User: The target is dynein light chain roadblock from Trypanosoma.

Target sequence: MTSERVESVLELITYTKGVAGAVVCNRNGEPIRDSFQDLDRNRAVAYSNMAADLARDAALLFSADESLDAVRVRSLNNEIIIKCHEEFLLVVIQELTK

Starting antibody Fv, numbered sequentially along each chain: VH: QVQLQQSAAELARPGASVKMSCKASGYTNTVLVIHWIKQRPGQGLEWIGYIVIQTGASEYNQKFRDKTTLTADKSSSTAYMQLSSLTSEDSAVYYCAREKFPHRSFDYWGQGTLVTVSA VL: QAVVTQESALTTSPGETVTLTCRSSTGAVTTSYWVNWVQEKPDHLFTGLIGGTSHRIPGVPARFSGSLIGDKAALTITGAQTEDEAIYFCALGINHRWVFGGGTKLTVL

The two are predicted to dock like this:
Amino acid sequence: MTSERVESVLELITYTKGVAGAVVCNRNGEPIRDSFQDLDRNRAVAYSNMAADLARDAALLFSADESLDAVRVRSLNNEIIIKCHEEFLLVVIQELTK
Amino acid sequence: QVQLQQSAAELARPGASVKMSCKASGYTNTVLVIHWIKQRPGQGLEWIGYIVIQTGASEYNQKFRDKTTLTADKSSSTAYMQLSSLTSEDSAVYYCAREKFPHRSFDYWGQGTLVTVSA
Amino acid sequence: QAVVTQESALTTSPGETVTLTCRSSTGAVTTSYWVNWVQEKPDHLFTGLIGGTSHRIPGVPARFSGSLIGDKAALTITGAQTEDEAIYFCALGINHRWVFGGGTKLTVL
Repeated sequence: MTSERVESVLELITYTKGVAGAVVCNRNGEPIRDSFQDLDRNRAVAYSNMAADLARDAALLFSADESLDAVRVRSLNNEIIIKCHEEFLLVVIQELTK
Repeated sequence: QVQLQQSAAELARPGASVKMSCKASGYTNTVLVIHWIKQRPGQGLEWIGYIVIQTGASEYNQKFRDKTTLTADKSSSTAYMQLSSLTSEDSAVYYCAREKFPHRSFDYWGQGTLVTVSA
Repeated sequence: QAVVTQESALTTSPGETVTLTCRSSTGAVTTSYWVNWVQEKPDHLFTGLIGGTSHRIPGVPARFSGSLIGDKAALTITGAQTEDEAIYFCALGINHRWVFGGGTKLTVL
């Protein structure tokens, strides 16, 4: 996957209704690209680390021949979606509408 | 170099509608986010809304939701804004501006379209 | 809806450092806001200066910088030049919606 393809995906996701931010990271929790501004870059690192840990642990809930597709974590006002794709994770932070 | 070319000035009567355009050229991005901004004579700027040309996704300032309709033509890289039920309050210059990912910068602006509403 | 407030006018001299501010009626301008700074020169010539609160748009002179200072967004011109005489608008973005400030007329004498 080229860096231009990742940039294009993040741009499209950013302009999806309700999306507050997005990060692409590897399975080790290292961020590759994100939608956060420079002064808020620590959020990309935090989400990447957390997403890698959650995806690794959630995969243990399923048999070895079933690949984890996604993890959804919902709070009162937000949802975090971790989409698993090959060696990458796409993390989407979404505000819930009432 | 990115350029935003806006359509010519409009003269209209109260109660009519006008539709203006903003054509983008010289860009290489796969996503083109076009904002619309109103400036009345001697006054500041009001944000109207935006549209993503490739997807039609849009967002409006609540103040303008019943006044404006944003559309786009992906094949011509053109955004459109229609103003309905015109009043003298709608007399202004209307700008389009591109928002660039990832910093969401309003980096390029059109030259503006003057709308004059007179009885 | 938030009201975004800027100084109506500021005067400076060539070579001086001047800071323009941008305040929100709803509270502090935090890192959850996206901040744009835009310059309007005569004949309605609009040029983007800063996006993402502190990111200088390519081609913009290095004397322009953006930051958060206290509860406000700020545009600092370090070593103002006579050509910097213009109207400067900030725009605050949150939840995909934007509000412009009233603009600051900067005079360079």

Reply: All structures and binding changes described here are computational predictions, not experimental observations.

User: What does heavy V31L + light G52L + light T53V do?

Reply: This mutant is predicted to be neutral, so the parent sequence stays. Heavy Leu31 keeps the valine's contacts with target Glu11 and Leu12 and also reaches Tyr15, while light Leu52 settles against target Gln37. However, light Val53 lacks threonine's hydroxyl, and the hydrogen bonds from light positions 31, 33 and 53 to that glutamine disappear. The gains and losses may cancel.

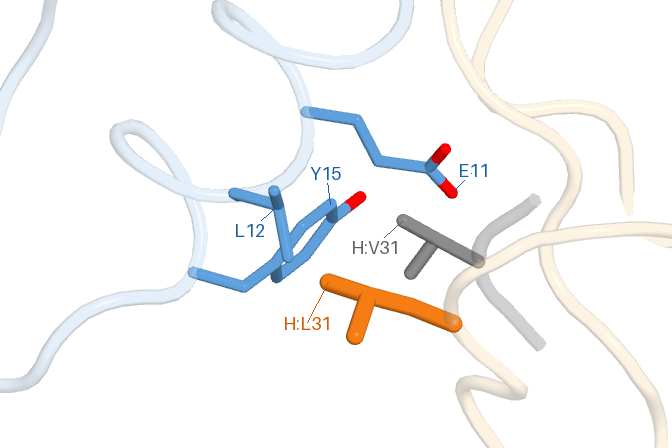
Heavy V31L beside target Glu11, Leu12 and Tyr15, with the old side chain gray, the new one orange and target residues blue. These views use one predicted model apiece and draw its polar contacts as dashes; the text goes by what most predictions agree on, which may be fewer bonds.

User: What about heavy S58T?

Reply: It is predicted to be beneficial and joins the parent sequence. Neither serine nor threonine at this CDR-H2 position makes a lasting target contact, although heavy Thr30 gains packing against target Ser8. The branched side chain might steady the loop, but direct contacts do not explain the gain.

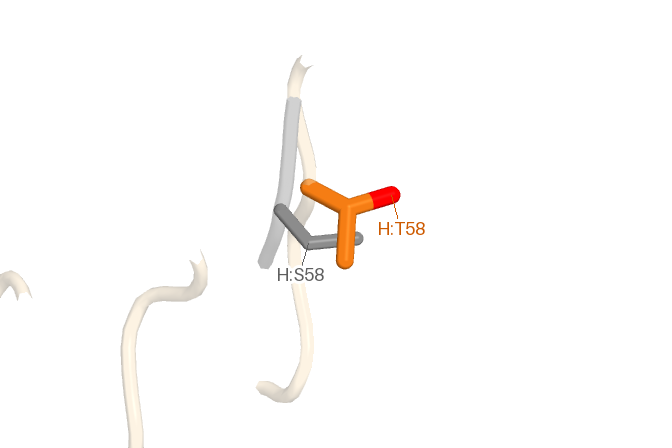
Heavy S58T, with no target residue near enough to draw.

User: And its neighbor, heavy A57V?

Reply: The prediction is neutral, and the mutation is not kept. Alanine only grazes target Tyr15, whereas the larger valine rests against target Lys17. Meanwhile, heavy Thr30 shifts its packing from target Ser8 to Leu12, suggesting a rearrangement with little net benefit.

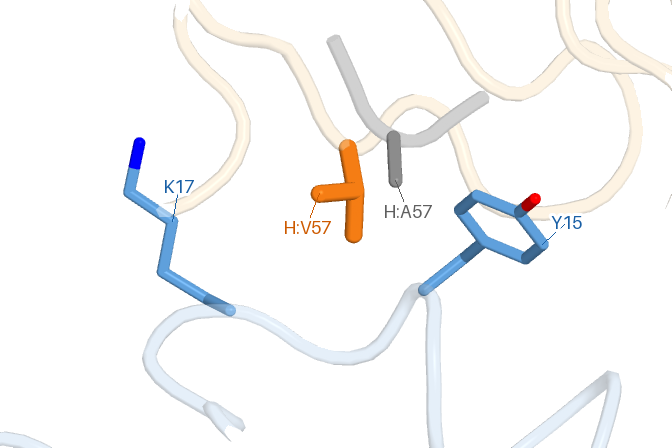
Heavy A57V with target Tyr15 and Lys17.

User: How does heavy E99L fare?

Reply: It is predicted to stabilize the complex and is carried forward. The CDR-H3 glutamate packs against target Tyr15 and hydrogen bonds to it, while leucine only skims target Glu11 and Tyr15. Elsewhere, heavy Val31 gains contact with target Ser8, and light His96 with target Tyr15. A plausible explanation is that holding a negative charge near target Glu11 costs more than the hydrogen bond repays.

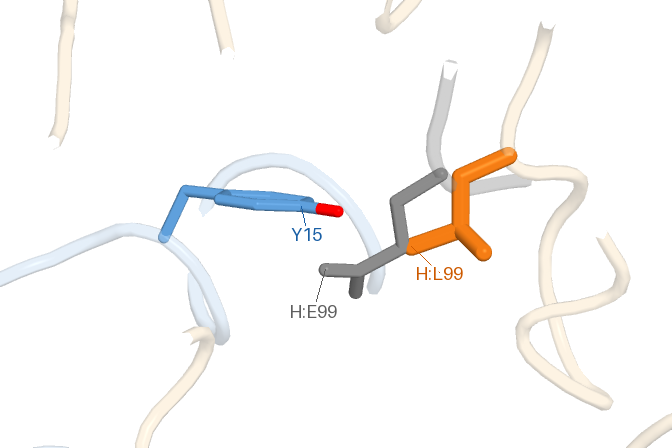
Heavy E99L next to target Tyr15.

User: What happens with heavy V33I + heavy F101R + light W34N?

Reply: This mutant is predicted to be strongly deleterious and is dropped. In the parent sequence, heavy Val33 meets target Tyr15, heavy Phe101 lies across target Glu7, Leu10, Glu11 and Ser35, and light Trp34 covers target Phe36 and Gln37. The mutant cannot be placed reliably on the target, so its contacts are unknown. Replacing broad aromatic surfaces with polar groups is a likely cause, though no mutation is isolated here.

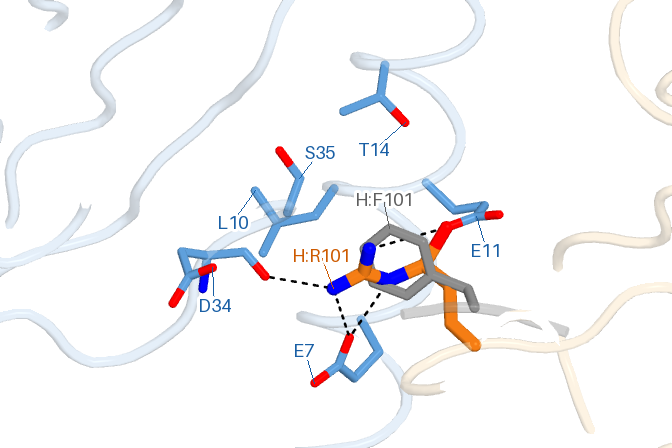
Heavy F101R with target Glu7, Leu10, Glu11 and Ser35.

User: What does heavy A57V do now that heavy Leu99 is present?

Reply: It is again predicted to be neutral, leaving the parent sequence unchanged. Alanine has no persistent target contact in this background, and valine just brushes target Tyr15, probably burying too little surface to matter.

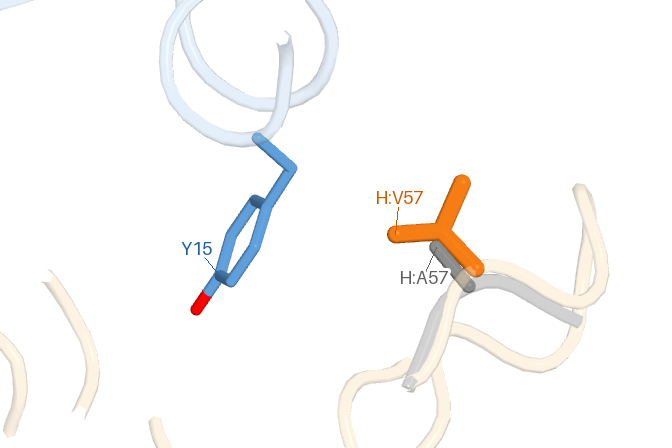
Heavy A57V near target Tyr15.

User: How about heavy T55Q + heavy L99S + light G52M?

Reply: The combination is predicted to bind far worse and is set aside. Heavy Gln55 packs more fully against target Leu12 than threonine does, and heavy Ser99, like leucine, makes only marginal contact. Light Met52 reaches target Gln37 and Asp38, but light Thr53 loses its hold on target Gln37 and Leu39, and light Trp34 leaves target Phe36. Methionine may crowd a space that glycine leaves open, although the heavy mutations could also contribute.

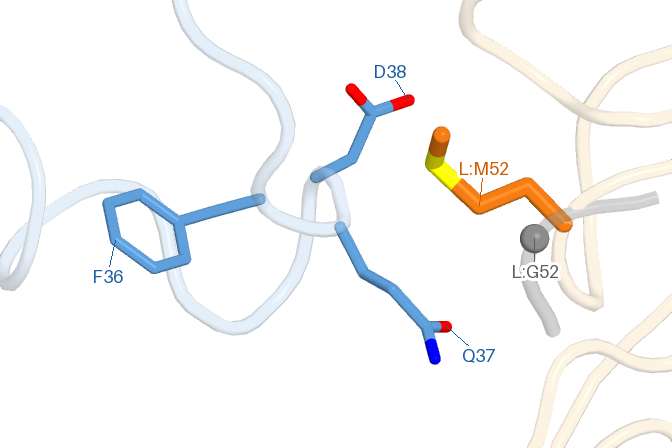
Light G52M with target Phe36, Gln37 and Asp38.

User: What is the result of heavy T55I + heavy A57V + light S54I?

Reply: This mutant is predicted to bind better and becomes the parent sequence. Heavy Ile55 in CDR-H2 turns a glancing contact with target Leu12 into packing. In CDR-L2, light Ile54 lies against target Asp38 and Leu39, where serine hardly reaches the aspartate. Heavy Val57 only brushes target Tyr15 and is predicted to be neutral alone. The gain therefore probably comes from one or both isoleucines covering the target's nonpolar leucines.

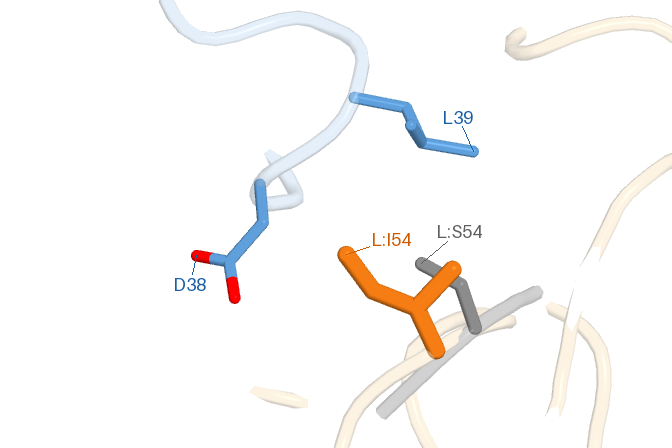
Light S54I beside target Asp38 and Leu39.

User: What does heavy F101Y do?

Reply: It is predicted to destabilize the complex, so phenylalanine stays. Tyrosine keeps target Glu7 and Glu11 and picks up Ser8, but gives up Leu10 and Ser35. The added hydroxyl seems to shift this CDR-H3 ring out of a partly nonpolar seat. A new salt bridge between heavy Arg104 and target Glu11 apparently does not compensate.

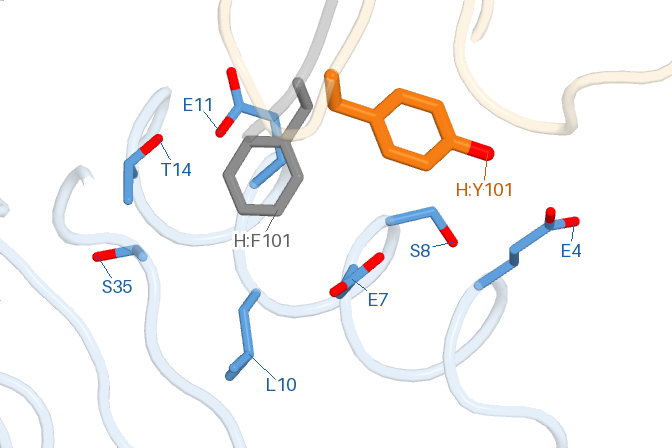
Heavy F101Y among target Glu7, Ser8, Leu10, Glu11 and Ser35.

User: And heavy V33I on its own?

Reply: The mutation is predicted to be deleterious and is not retained. Valine in CDR-H1 sits against target Tyr15, and isoleucine also reaches target Glu11. Across the interface, light His55 replaces light Ile54 against target Asp38. The extra carbon may disturb a snug fit, but the contacts offer no clear explanation.

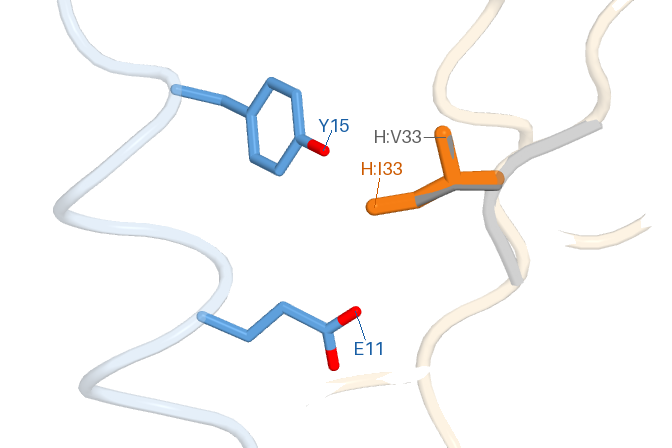
Heavy V33I with target Glu11 and Tyr15.

User: How does light T31I compare with the parent sequence?

Reply: It is predicted to bind worse, and threonine remains. This CDR-L1 position keeps its backbone hydrogen bond to target Gln37 but loses its packing against target Leu39. Light Tyr33 and Thr53 also lose their hydrogen bonds to the glutamine. A larger, wholly nonpolar side chain may fit poorly beside that polar network.

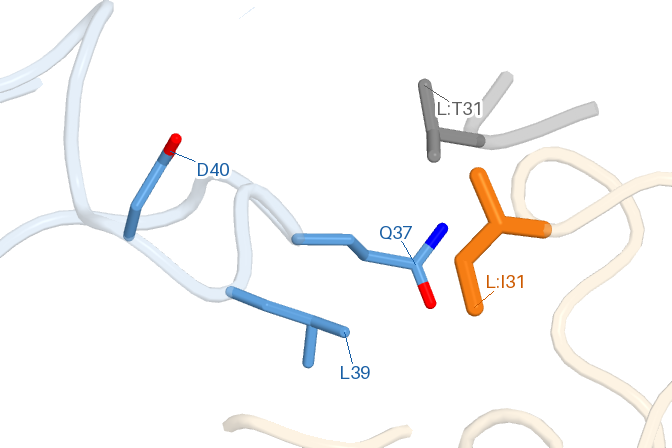
Light T31I near target Gln37, Leu39 and Asp40.

User: What about heavy I55V + heavy P102F + light T31E?

Reply: Together they are predicted to destabilize the complex greatly, and none is kept. Heavy Val55 still meets target Leu12, and heavy Phe102 gains a backbone hydrogen bond to target Glu7, which proline only grazes. Light Glu31 loses the backbone bond to target Gln37, and light Ile54 comes away from target Asp38 and Leu39. Repulsion between the new glutamate and target Asp38 and Asp40 is plausible, as is a looser CDR-H3 without its proline.

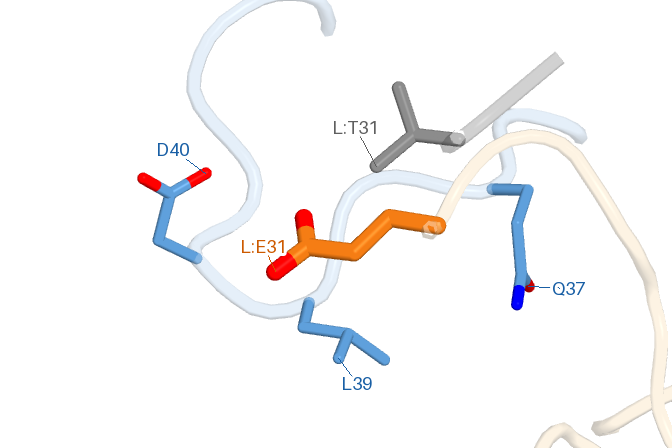
Light T31E with target Gln37, Leu39 and Asp40.

User: What happens with light G52R?

Reply: A deleterious effect is predicted, so glycine stays. Where glycine scarcely touches target Gln37, arginine packs against it and hydrogen bonds to the backbone of target Phe36 and Asp38. In exchange, light Thr53 loses its bond to target Gln37, light Ile54 leaves target Asp38, and light framework Leu68 leaves target Leu39. The long side chain appears to displace contacts worth more than those it makes.

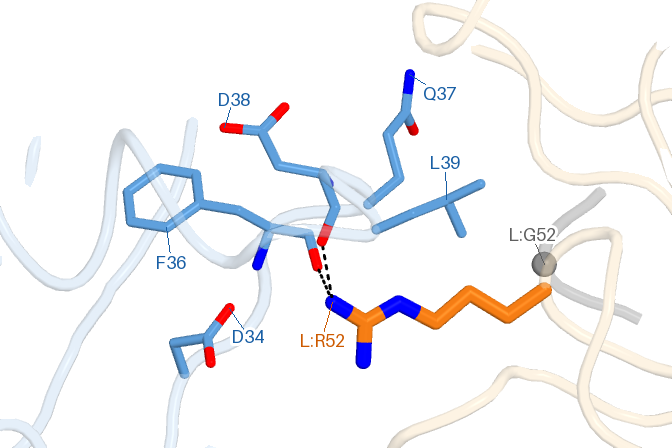
Light G52R among target Phe36, Gln37, Asp38 and Leu39.

User: How does heavy I55V + heavy V57Q + heavy P102T fare?

Reply: This mutant is predicted to bind worse, and the parent sequence stands. The shorter heavy Val55 now hardly reaches target Leu12, while heavy Gln57 remains at the edge of target Tyr15. Heavy Thr102 adds a hydrogen bond to target Glu7, but light Ile54 and Leu68 lose packing against target Asp38 and Leu39, respectively. Reduced nonpolar contact or loss of proline's rigidity could be responsible.

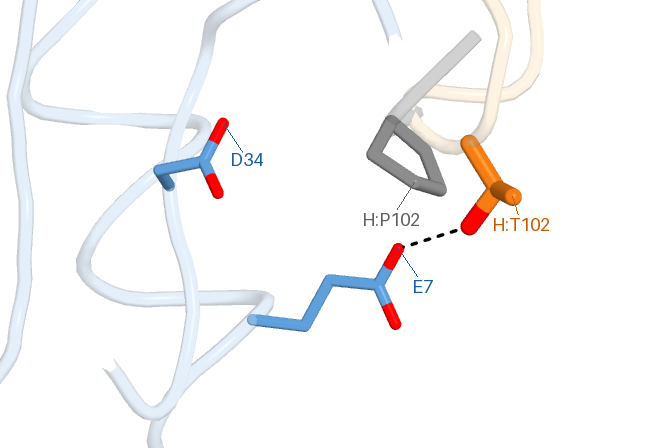
Heavy P102T beside target Glu7 and Asp34.

User: And heavy H103Y + light W34F + light I54S?

Reply: The set is predicted to destabilize the complex and is not adopted. Heavy Tyr103 reaches further than histidine, packing against target Gln37 and Asp38 and hydrogen bonding to Asp38 and Arg41. However, the smaller light Phe34 loses target Phe36, and light Ser54 keeps only a faint contact with target Leu39. The light chain's losses may outweigh the tyrosine's contacts, whose separate value is unknown.

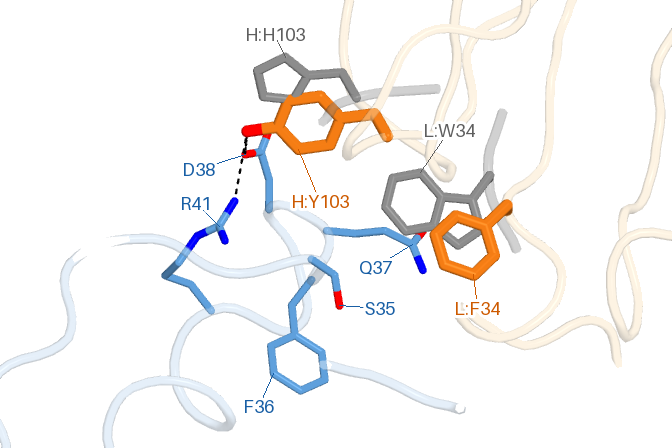
Heavy H103Y + light W34F with target Phe36, Gln37, Asp38 and Arg41.

User: What does heavy V31I + heavy V52W + light T31W do?

Reply: It is predicted to be highly deleterious and is discarded. Both tryptophans add packing, heavy Trp52 with target Leu12 and light Trp31 with target Gln37. Yet heavy Ile31 loses the valine's contacts with target Glu11 and Leu12, heavy Ile55 leaves target Leu12, and heavy Phe101 leaves target Glu7 and Leu10. The added bulk may push the target helix out of position, though the blame cannot be assigned to one mutation.

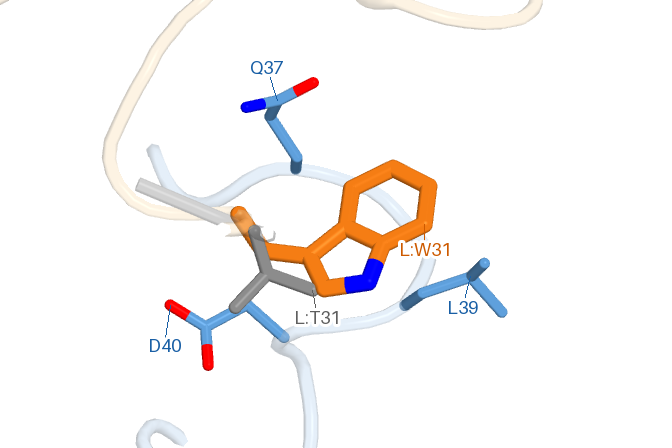
Light T31W next to target Gln37, Leu39 and Asp40.

User: What about light Y33F?

Reply: Predicted binding is essentially unchanged, and the parent sequence keeps tyrosine. Either residue hydrogen bonds to target Gln37 through its backbone, which probably explains why the ring's hydroxyl is dispensable.

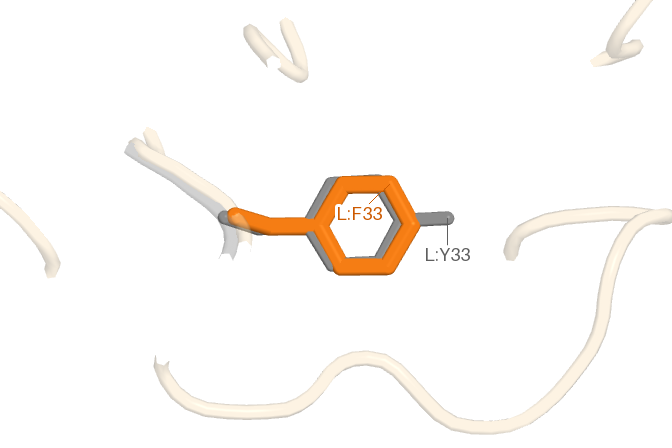
Light Y33F, with no target residue close enough to show.

User: Which design comes out best, and what does this target want from a binder?

Reply: The best carries heavy T55I + heavy A57V + heavy S58T + heavy E99L + light S54I. It is predicted to bind far better than the starting antibody, with a confidently modelled interface.

Final sequence: VH: QVQLQQSAAELARPGASVKMSCKASGYTNTVLVIHWIKQRPGQGLEWIGYIVIQIGVTEYNQKFRDKTTLTADKSSSTAYMQLSSLTSEDSAVYYCARLKFPHRSFDYWGQGTLVTVSA VL: QAVVTQESALTTSPGETVTLTCRSSTGAVTTSYWVNWVQEKPDHLFTGLIGGTIHRIPGVPARFSGSLIGDKAALTITGAQTEDEAIYFCALGINHRWVFGGGTKLTVL

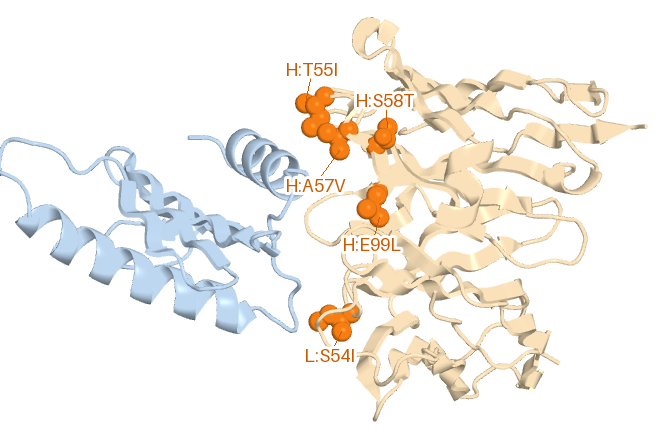
The whole final complex, with the target pale blue, the binder pale orange and side chains that differ from the start as orange spheres.

Along the target helix from Glu7 to Tyr15, the predictions favor closely fitted nonpolar side chains. Heavy Val31 and Ile55 cover target Leu12, while heavy Val33, Tyr50 and Val52 and light His96 surround target Tyr15. Phenylalanine is preferred to tyrosine at heavy 101, valine to isoleucine at heavy 33, and leucine to glutamate at heavy 99. Threonine is favored at heavy 58 without steady target contact.

On the target loop from Phe36 to Leu39, they favor hydrogen bonds to Gln37 from light Thr53 and the backbones of light Thr31 and Tyr33. Light Trp34, Ile54 and Leu68 supply the surrounding aromatic and aliphatic packing.

The predictions argue for keeping light Gly52 and Thr31 small and uncharged and, less certainly, for keeping heavy Pro102 and light Trp34. They disfavor added bulk or new polar bonds that come at the expense of the existing helix packing or the network around target Gln37.